# Mutating a minibinder against an Acinetobacter DUF2498 protein

The target, a DUF2498 family protein from the Acinetobacter calcoaceticus/baumannii complex: MKLVTKKQLLEIANEMAQQQDEYFEGLILDGVEVMGGNFIFTGQGFSDGKGNVNIEKWALVELIIKKIEPVLRANYIIVG

The starting 91-residue minibinder: MKELFDKVLKLVKESGLSEEDYNELKSQLETLFGNMAKIYKLAVASGEKAVLIRFAPNLARTAKNIVGDFIDSDEIYDVLEDWKDNFIASL

The site on the target has three parts. Strands supply D30, E33, M35 and I40 through G43, a loop runs from F46 to V53, and a helical surface presents I55, W58, V61, E62, I65 and K66. The binder meets it mainly with helices 2 and 3.

All structures here are computed, and every verdict on binding comes from a prediction of the interface, with nothing measured. Each variant is built on and compared with the baseline, meaning the best design so far.

## 1. Q28->S and I66->T

In the prediction, Q28->S with I66->T appears to impair binding. Binder Q28 (helix 2) and I66 (helix 3) both rest against target K50, and I66 also touches target G49. Serine keeps its K50 contact and adds a backbone hydrogen bond, while threonine trades its packing for a hydrogen bond to the G49 backbone. Binder T31 also loses target N52. The new bonds may not repay the lost packing, though neither mutation can be blamed individually.

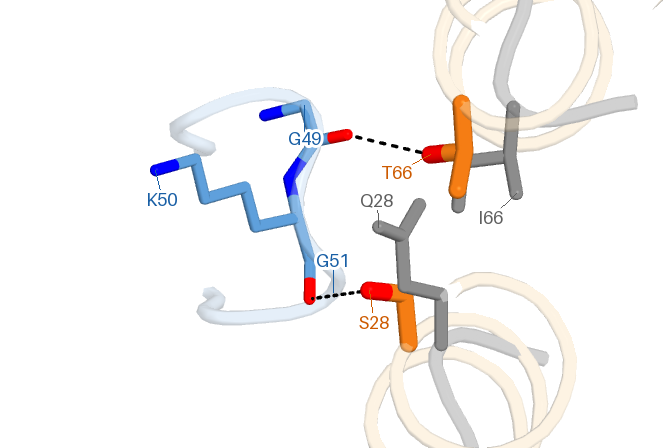
Q28->S and I66->T beside target G49, K50 and G51, with old side chains in gray, new ones in orange and target residues in blue. In every panel, a dashed line is a polar contact in that particular model; only those that persist from model to model count as bonds in the text.

## 2. D6->E

D6->E is expected to leave the complex essentially unchanged. Binder position 6 is in helix 1, and neither acid makes a lasting contact with the target. Adding a methylene there while keeping the charge probably matters little. The baseline keeps D6.

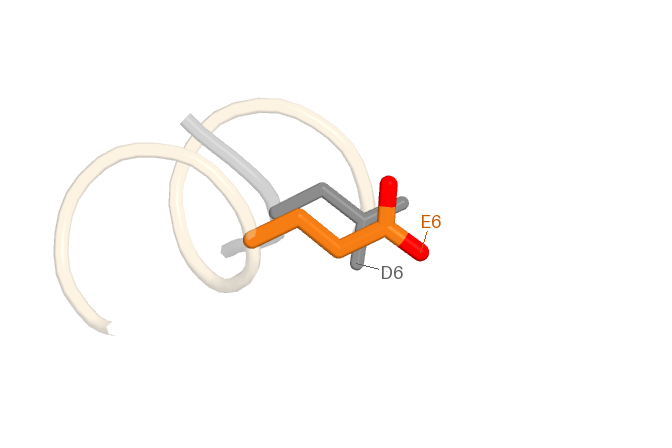
D6->E, with no target residue near enough to be drawn.

## 3. I39->F and E48->K

With I39->F and E48->K, predicted engagement of the target drops sharply, and the variant cannot be placed reliably. In the baseline, binder I39 (helix 2) sits against target I55 and W58, while binder E48, in a loop, forms a salt bridge with target K66. The mutations put a larger ring into a hydrophobic contact and a positive charge opposite a lysine. Either could hurt, and this variant cannot separate them.

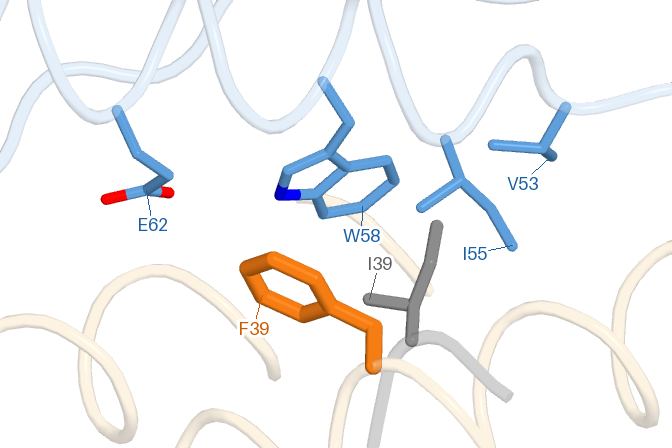
I39->F near target V53, I55, W58 and E62.

## 4. Q28->E and N35->R

When introduced together, Q28->E and N35->R severely impair predicted binding, leaving no trustworthy model of the complex. Both positions are in binder helix 2, along the target loop. Q28 touches target K50, while N35 hydrogen-bonds to the backbone of target G51 and lies against target V53. Glutamate beside a lysine looks reasonable, whereas arginine may be too long to reproduce that close backbone bond. This is only a guess, since both residues change at once.

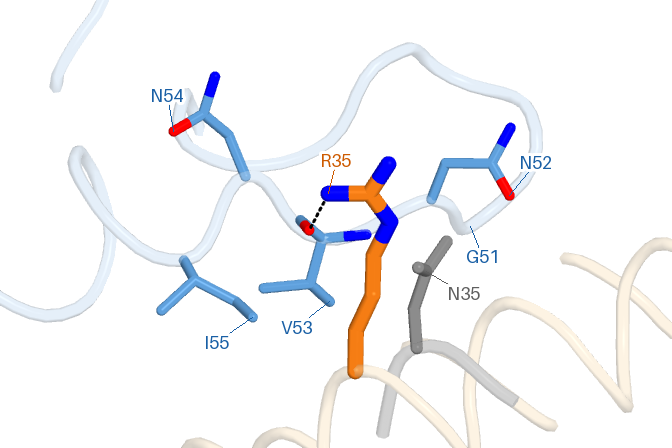
N35->R near target G51, N52, V53, N54 and I55.

## 5. V51->S and R61->P

Introducing V51->S and R61->P greatly lowers predicted affinity, and the binding mode becomes uncertain. Both lie in binder helix 3. V51 nestles against target W58 and E62, and R61 pairs with target D30 while hydrogen-bonding to the backbone of target G43. Serine offers less nonpolar surface, and proline can make neither of arginine's interactions and may kink the helix. Their shares of the loss are unknown.

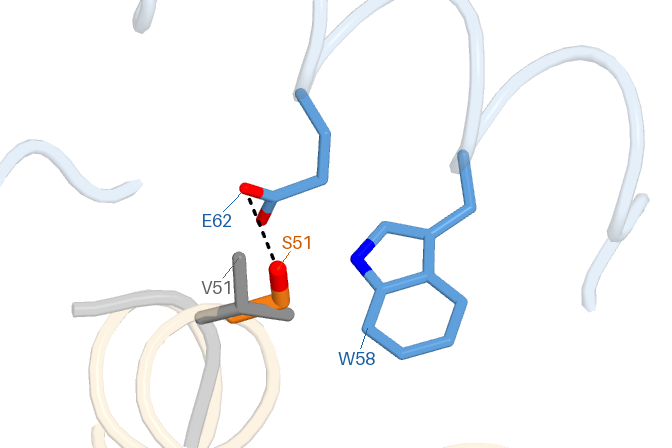
V51->S beside target W58 and E62.

## 6. V51->R

Applied to the baseline, V51->R is predicted to strongly disfavor binding. The arginine still touches target E62, but forms no salt bridge and gives up valine's contact with target W58. The neighbors shift too: binder M36 and N58 now reach W58, binder L42 loses it, and binder R54 loses its hydrogen bond to the target F41 backbone. This spot seems to suit a compact nonpolar side chain, even with an acid close by.

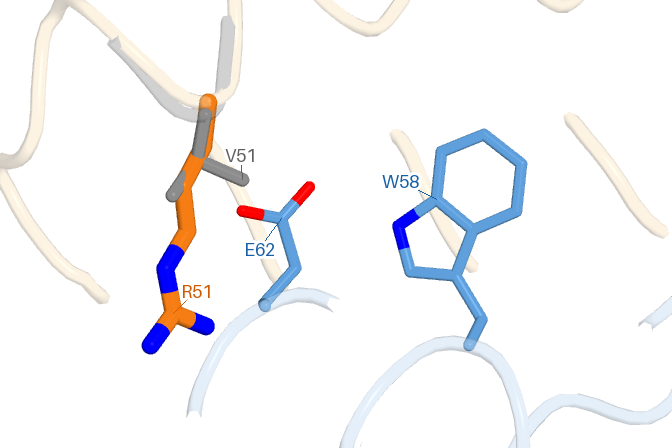
V51->R beside target W58 and E62.

## 7. A45->G and N58->Y

A45->G with N58->Y appears to improve binding in the prediction. Binder position 45, in helix 2, has no persistent target contact before or after. Binder N58, in helix 3, only grazes target T42, G43, F46 and W58, whereas tyrosine packs against them all and hydrogen-bonds to the G43 backbone. Binder P57 loses its packing with target T42.

Better nonpolar contact with this partly aromatic patch is a plausible explanation, although the glycine could also contribute. Both mutations enter the baseline.

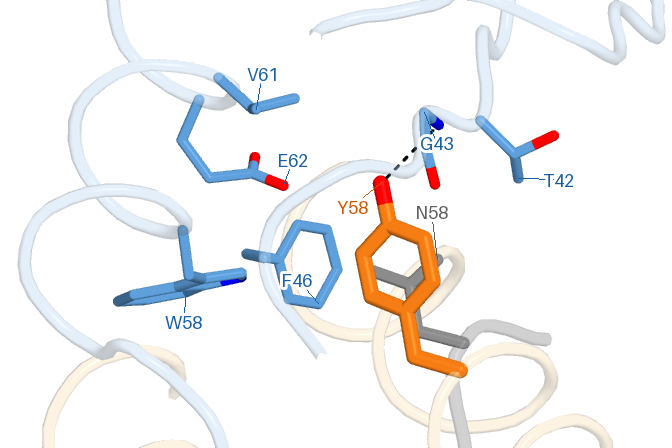
N58->Y among target T42, G43, F46, W58, V61 and E62.

## 8. Y58->S and R61->P

Y58->S plus R61->P is expected to weaken the complex drastically, and no dependable binding geometry emerges. Serine is too small to cover the patch that binder Y58 occupies, and proline removes binder R61's salt bridge to target D30. Both original side chains also bond to the target G43 backbone. Proline features in variant 5 as well, which makes it a suspect, but it is not tested alone in either case.

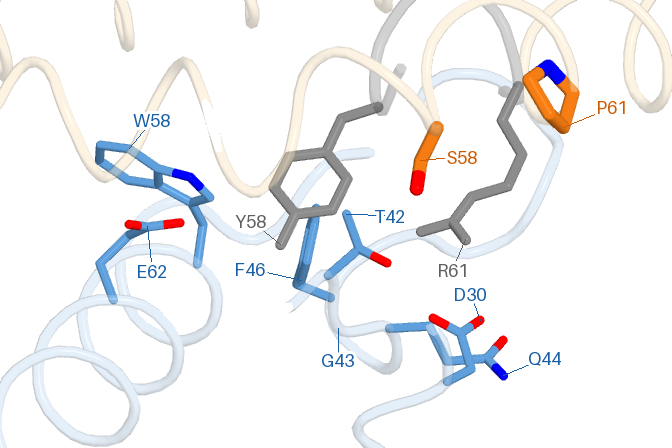
Y58->S and R61->P, laid onto the earlier design's pose, near target D30, T42, G43, Q44, F46, W58 and E62.

## 9. T31->N

Predicted engagement of the target by the T31->N variant falls steeply. Binder T31, in helix 2, lies against target G51 and N52, and asparagine keeps only G51. Binder L32 gains a backbone-to-backbone hydrogen bond with G51, while binder Y58 loses its packing on target G43. Threonine's branched shape may fit the loop better, but these modest changes do not fully explain so large a drop.

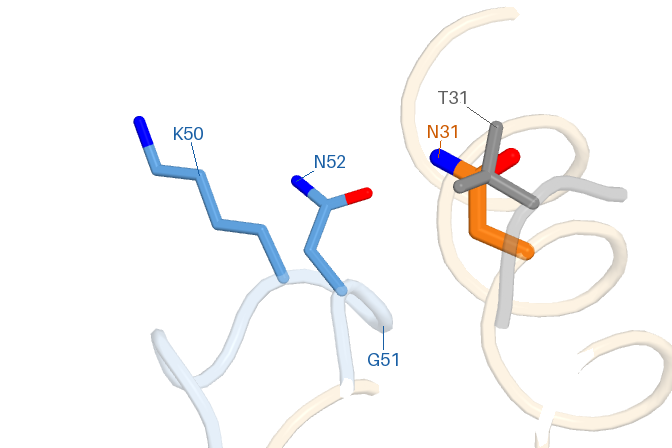
T31->N beside target K50, G51 and N52.

## 10. I39->F

When introduced alone, I39->F badly impairs predicted binding. The ring keeps isoleucine's contacts with target I55 and W58 and even adds target V53, but binder K38 loses I55. Phenylalanine may be too bulky here, wedging its neighbor away, so touching more residues need not mean fitting better. This mutation could account for much of the loss in variant 3, although that does not clear E48->K.

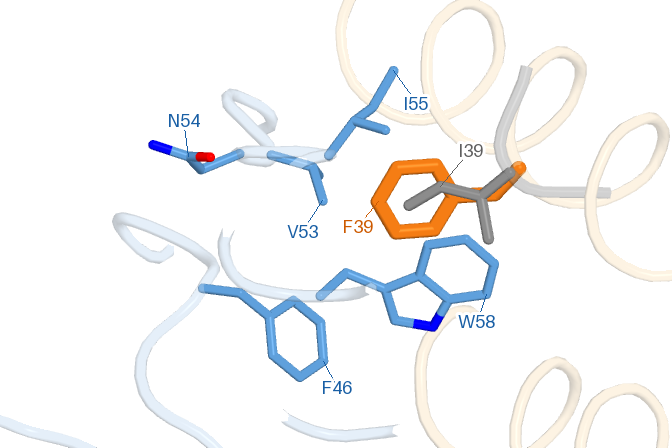
I39->F among target F46, V53, N54, I55 and W58.

## 11. M36->L and E48->D

Introducing M36->L and E48->D lowers predicted affinity. Binder M36, in helix 2, only brushes target V53, and leucine makes no stable contact, although binder I39 picks up V53. At binder position 48, aspartate keeps the charge but loses both the packing and the salt bridge with target K66, presumably because it is one carbon shorter. That lost bridge is the likelier cause, but the leucine cannot be excluded.

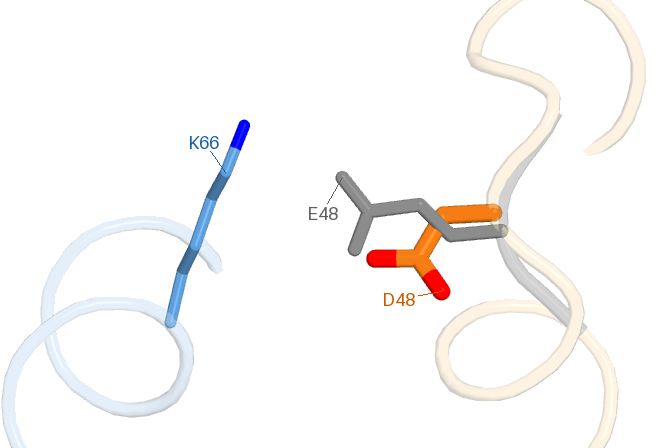
E48->D near target K66.

## 12. P57->K

Applied to the baseline, P57->K is predicted to favor binding. Binder P57, in helix 3, makes only glancing contact with target T42. Lysine packs against T42 and extends to a salt bridge with target E33, while binder Y58 loses contact with target W58. A long, positive side chain seems to suit these acidic strands, and removing a proline may also help the helix. K57 is carried forward.

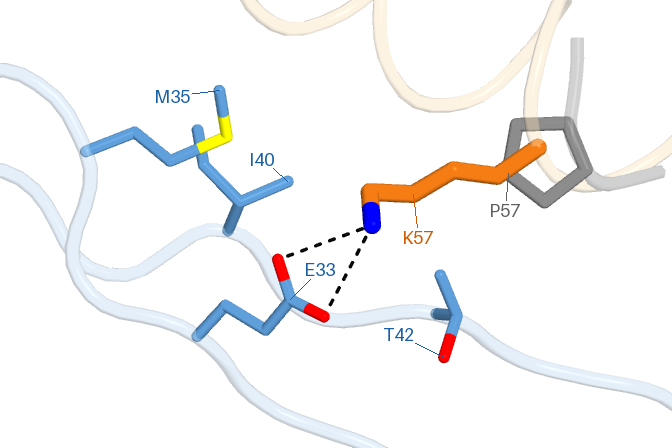
P57->K near target E33, M35, I40 and T42.

## 13. Y58->V

Y58->V appears to have little effect on predicted binding. In this comparison, binder Y58 packs against target F46 and hydrogen-bonds to target S47, so its modelled partners have shifted since variant 7. Valine keeps the F46 contact and drops the hydrogen bond. Nonpolar contact with F46 may therefore matter more than the ring or its hydroxyl. With no clear gain, the baseline keeps Y58.

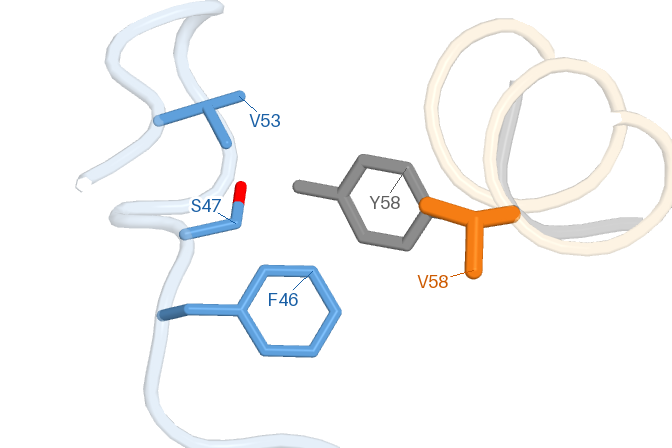
Y58->V near target F46, S47 and V53.

## 14. I39->A

I39->A is expected to weaken the complex. Alanine in binder helix 2 still touches target W58 but no longer reaches target I55, probably leaving a gap. Together with the phenylalanine result, this suggests a size window at binder position 39: alanine underfills the space, phenylalanine crowds it, and isoleucine fits.

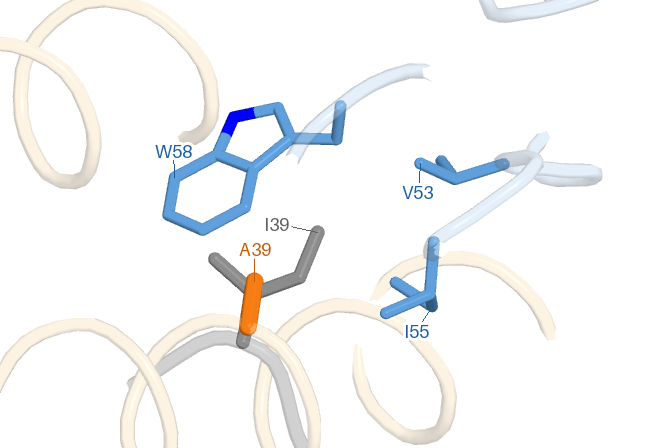
I39->A near target V53, I55 and W58.

## 15. M36->Y

Predicted engagement of the target by the M36->Y variant strengthens. In the baseline, binder M36 has no consistent target contact. Tyrosine reaches from helix 2 to pack against target V53, and binder Y58 regains target W58. The broad, rigid ring probably covers hydrophobic surface that methionine and leucine do not reliably reach. Y36 joins the baseline.

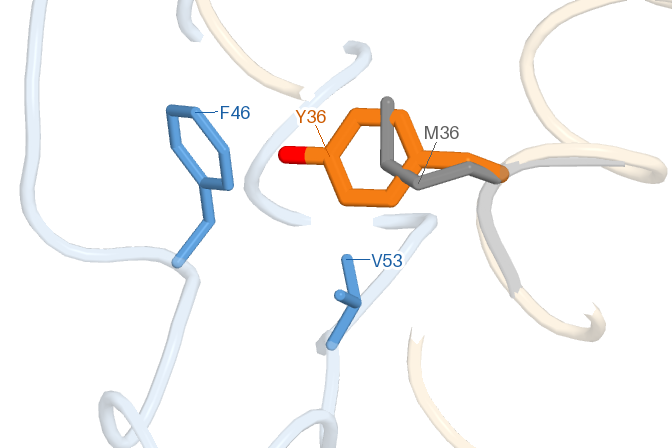
M36->Y near target F46 and V53.

## 16. Y36->N

When introduced into this binder, Y36->N greatly impairs predicted binding. Asparagine loses the contact with target V53, which binder I39 takes up. Binder Y58 also shifts, giving up its packing on target T42 and W58 and its bond to the G43 backbone in exchange for packing and a hydrogen bond with target S47. A short polar residue seems a poor match here, and the tyrosine may also help hold Y58 in place. The baseline keeps Y36.

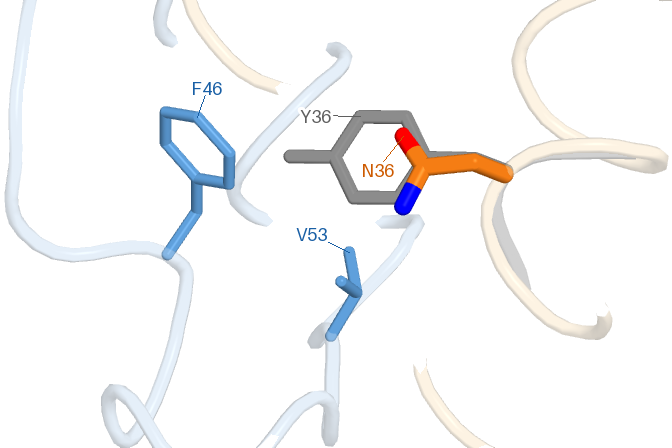
Y36->N near target F46 and V53.

## What the predictions favor

The best design is variant 15, which carries M36->Y, A45->G, P57->K and N58->Y. Its interface is modelled with confidence, and it is predicted to bind far better than the starting design.

Its sequence: MKELFDKVLKLVKESGLSEEDYNELKSQLETLFGNYAKIYKLAVGSGEKAVLIRFAKYLARTAKNIVGDFIDSDEIYDVLEDWKDNFIASL

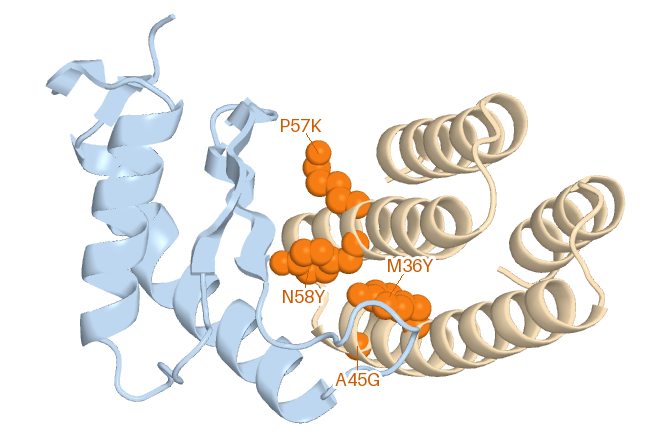
The final complex, with the target in pale blue, the binder in pale orange and side chains that differ from the start as orange spheres.

The predictions favor well-fitted nonpolar packing on target F46, V53, I55 and W58. On the binder, that means an aromatic residue at 36, a medium-sized aliphatic one at 39, a compact one at 51, and tyrosine or valine at 58.

They also favor charges long enough to reach their partners: binder K57 with target E33, R61 with target D30, and E48 with target K66. Only K57 is supported by a single mutation. Binder R54, which bridges to target E62 and bonds to the target F41 backbone, looks central but is untested. Along the target loop, the models favor keeping binder T31 and, less certainly, Q28, N35 and I66.

On the binder, avoid asparagine at 31 or 36, phenylalanine or alanine at 39, and arginine at 51. Proline at 61, arginine at 35, and a shortened or reversed charge at 48 also look risky, though each is seen only alongside another mutation.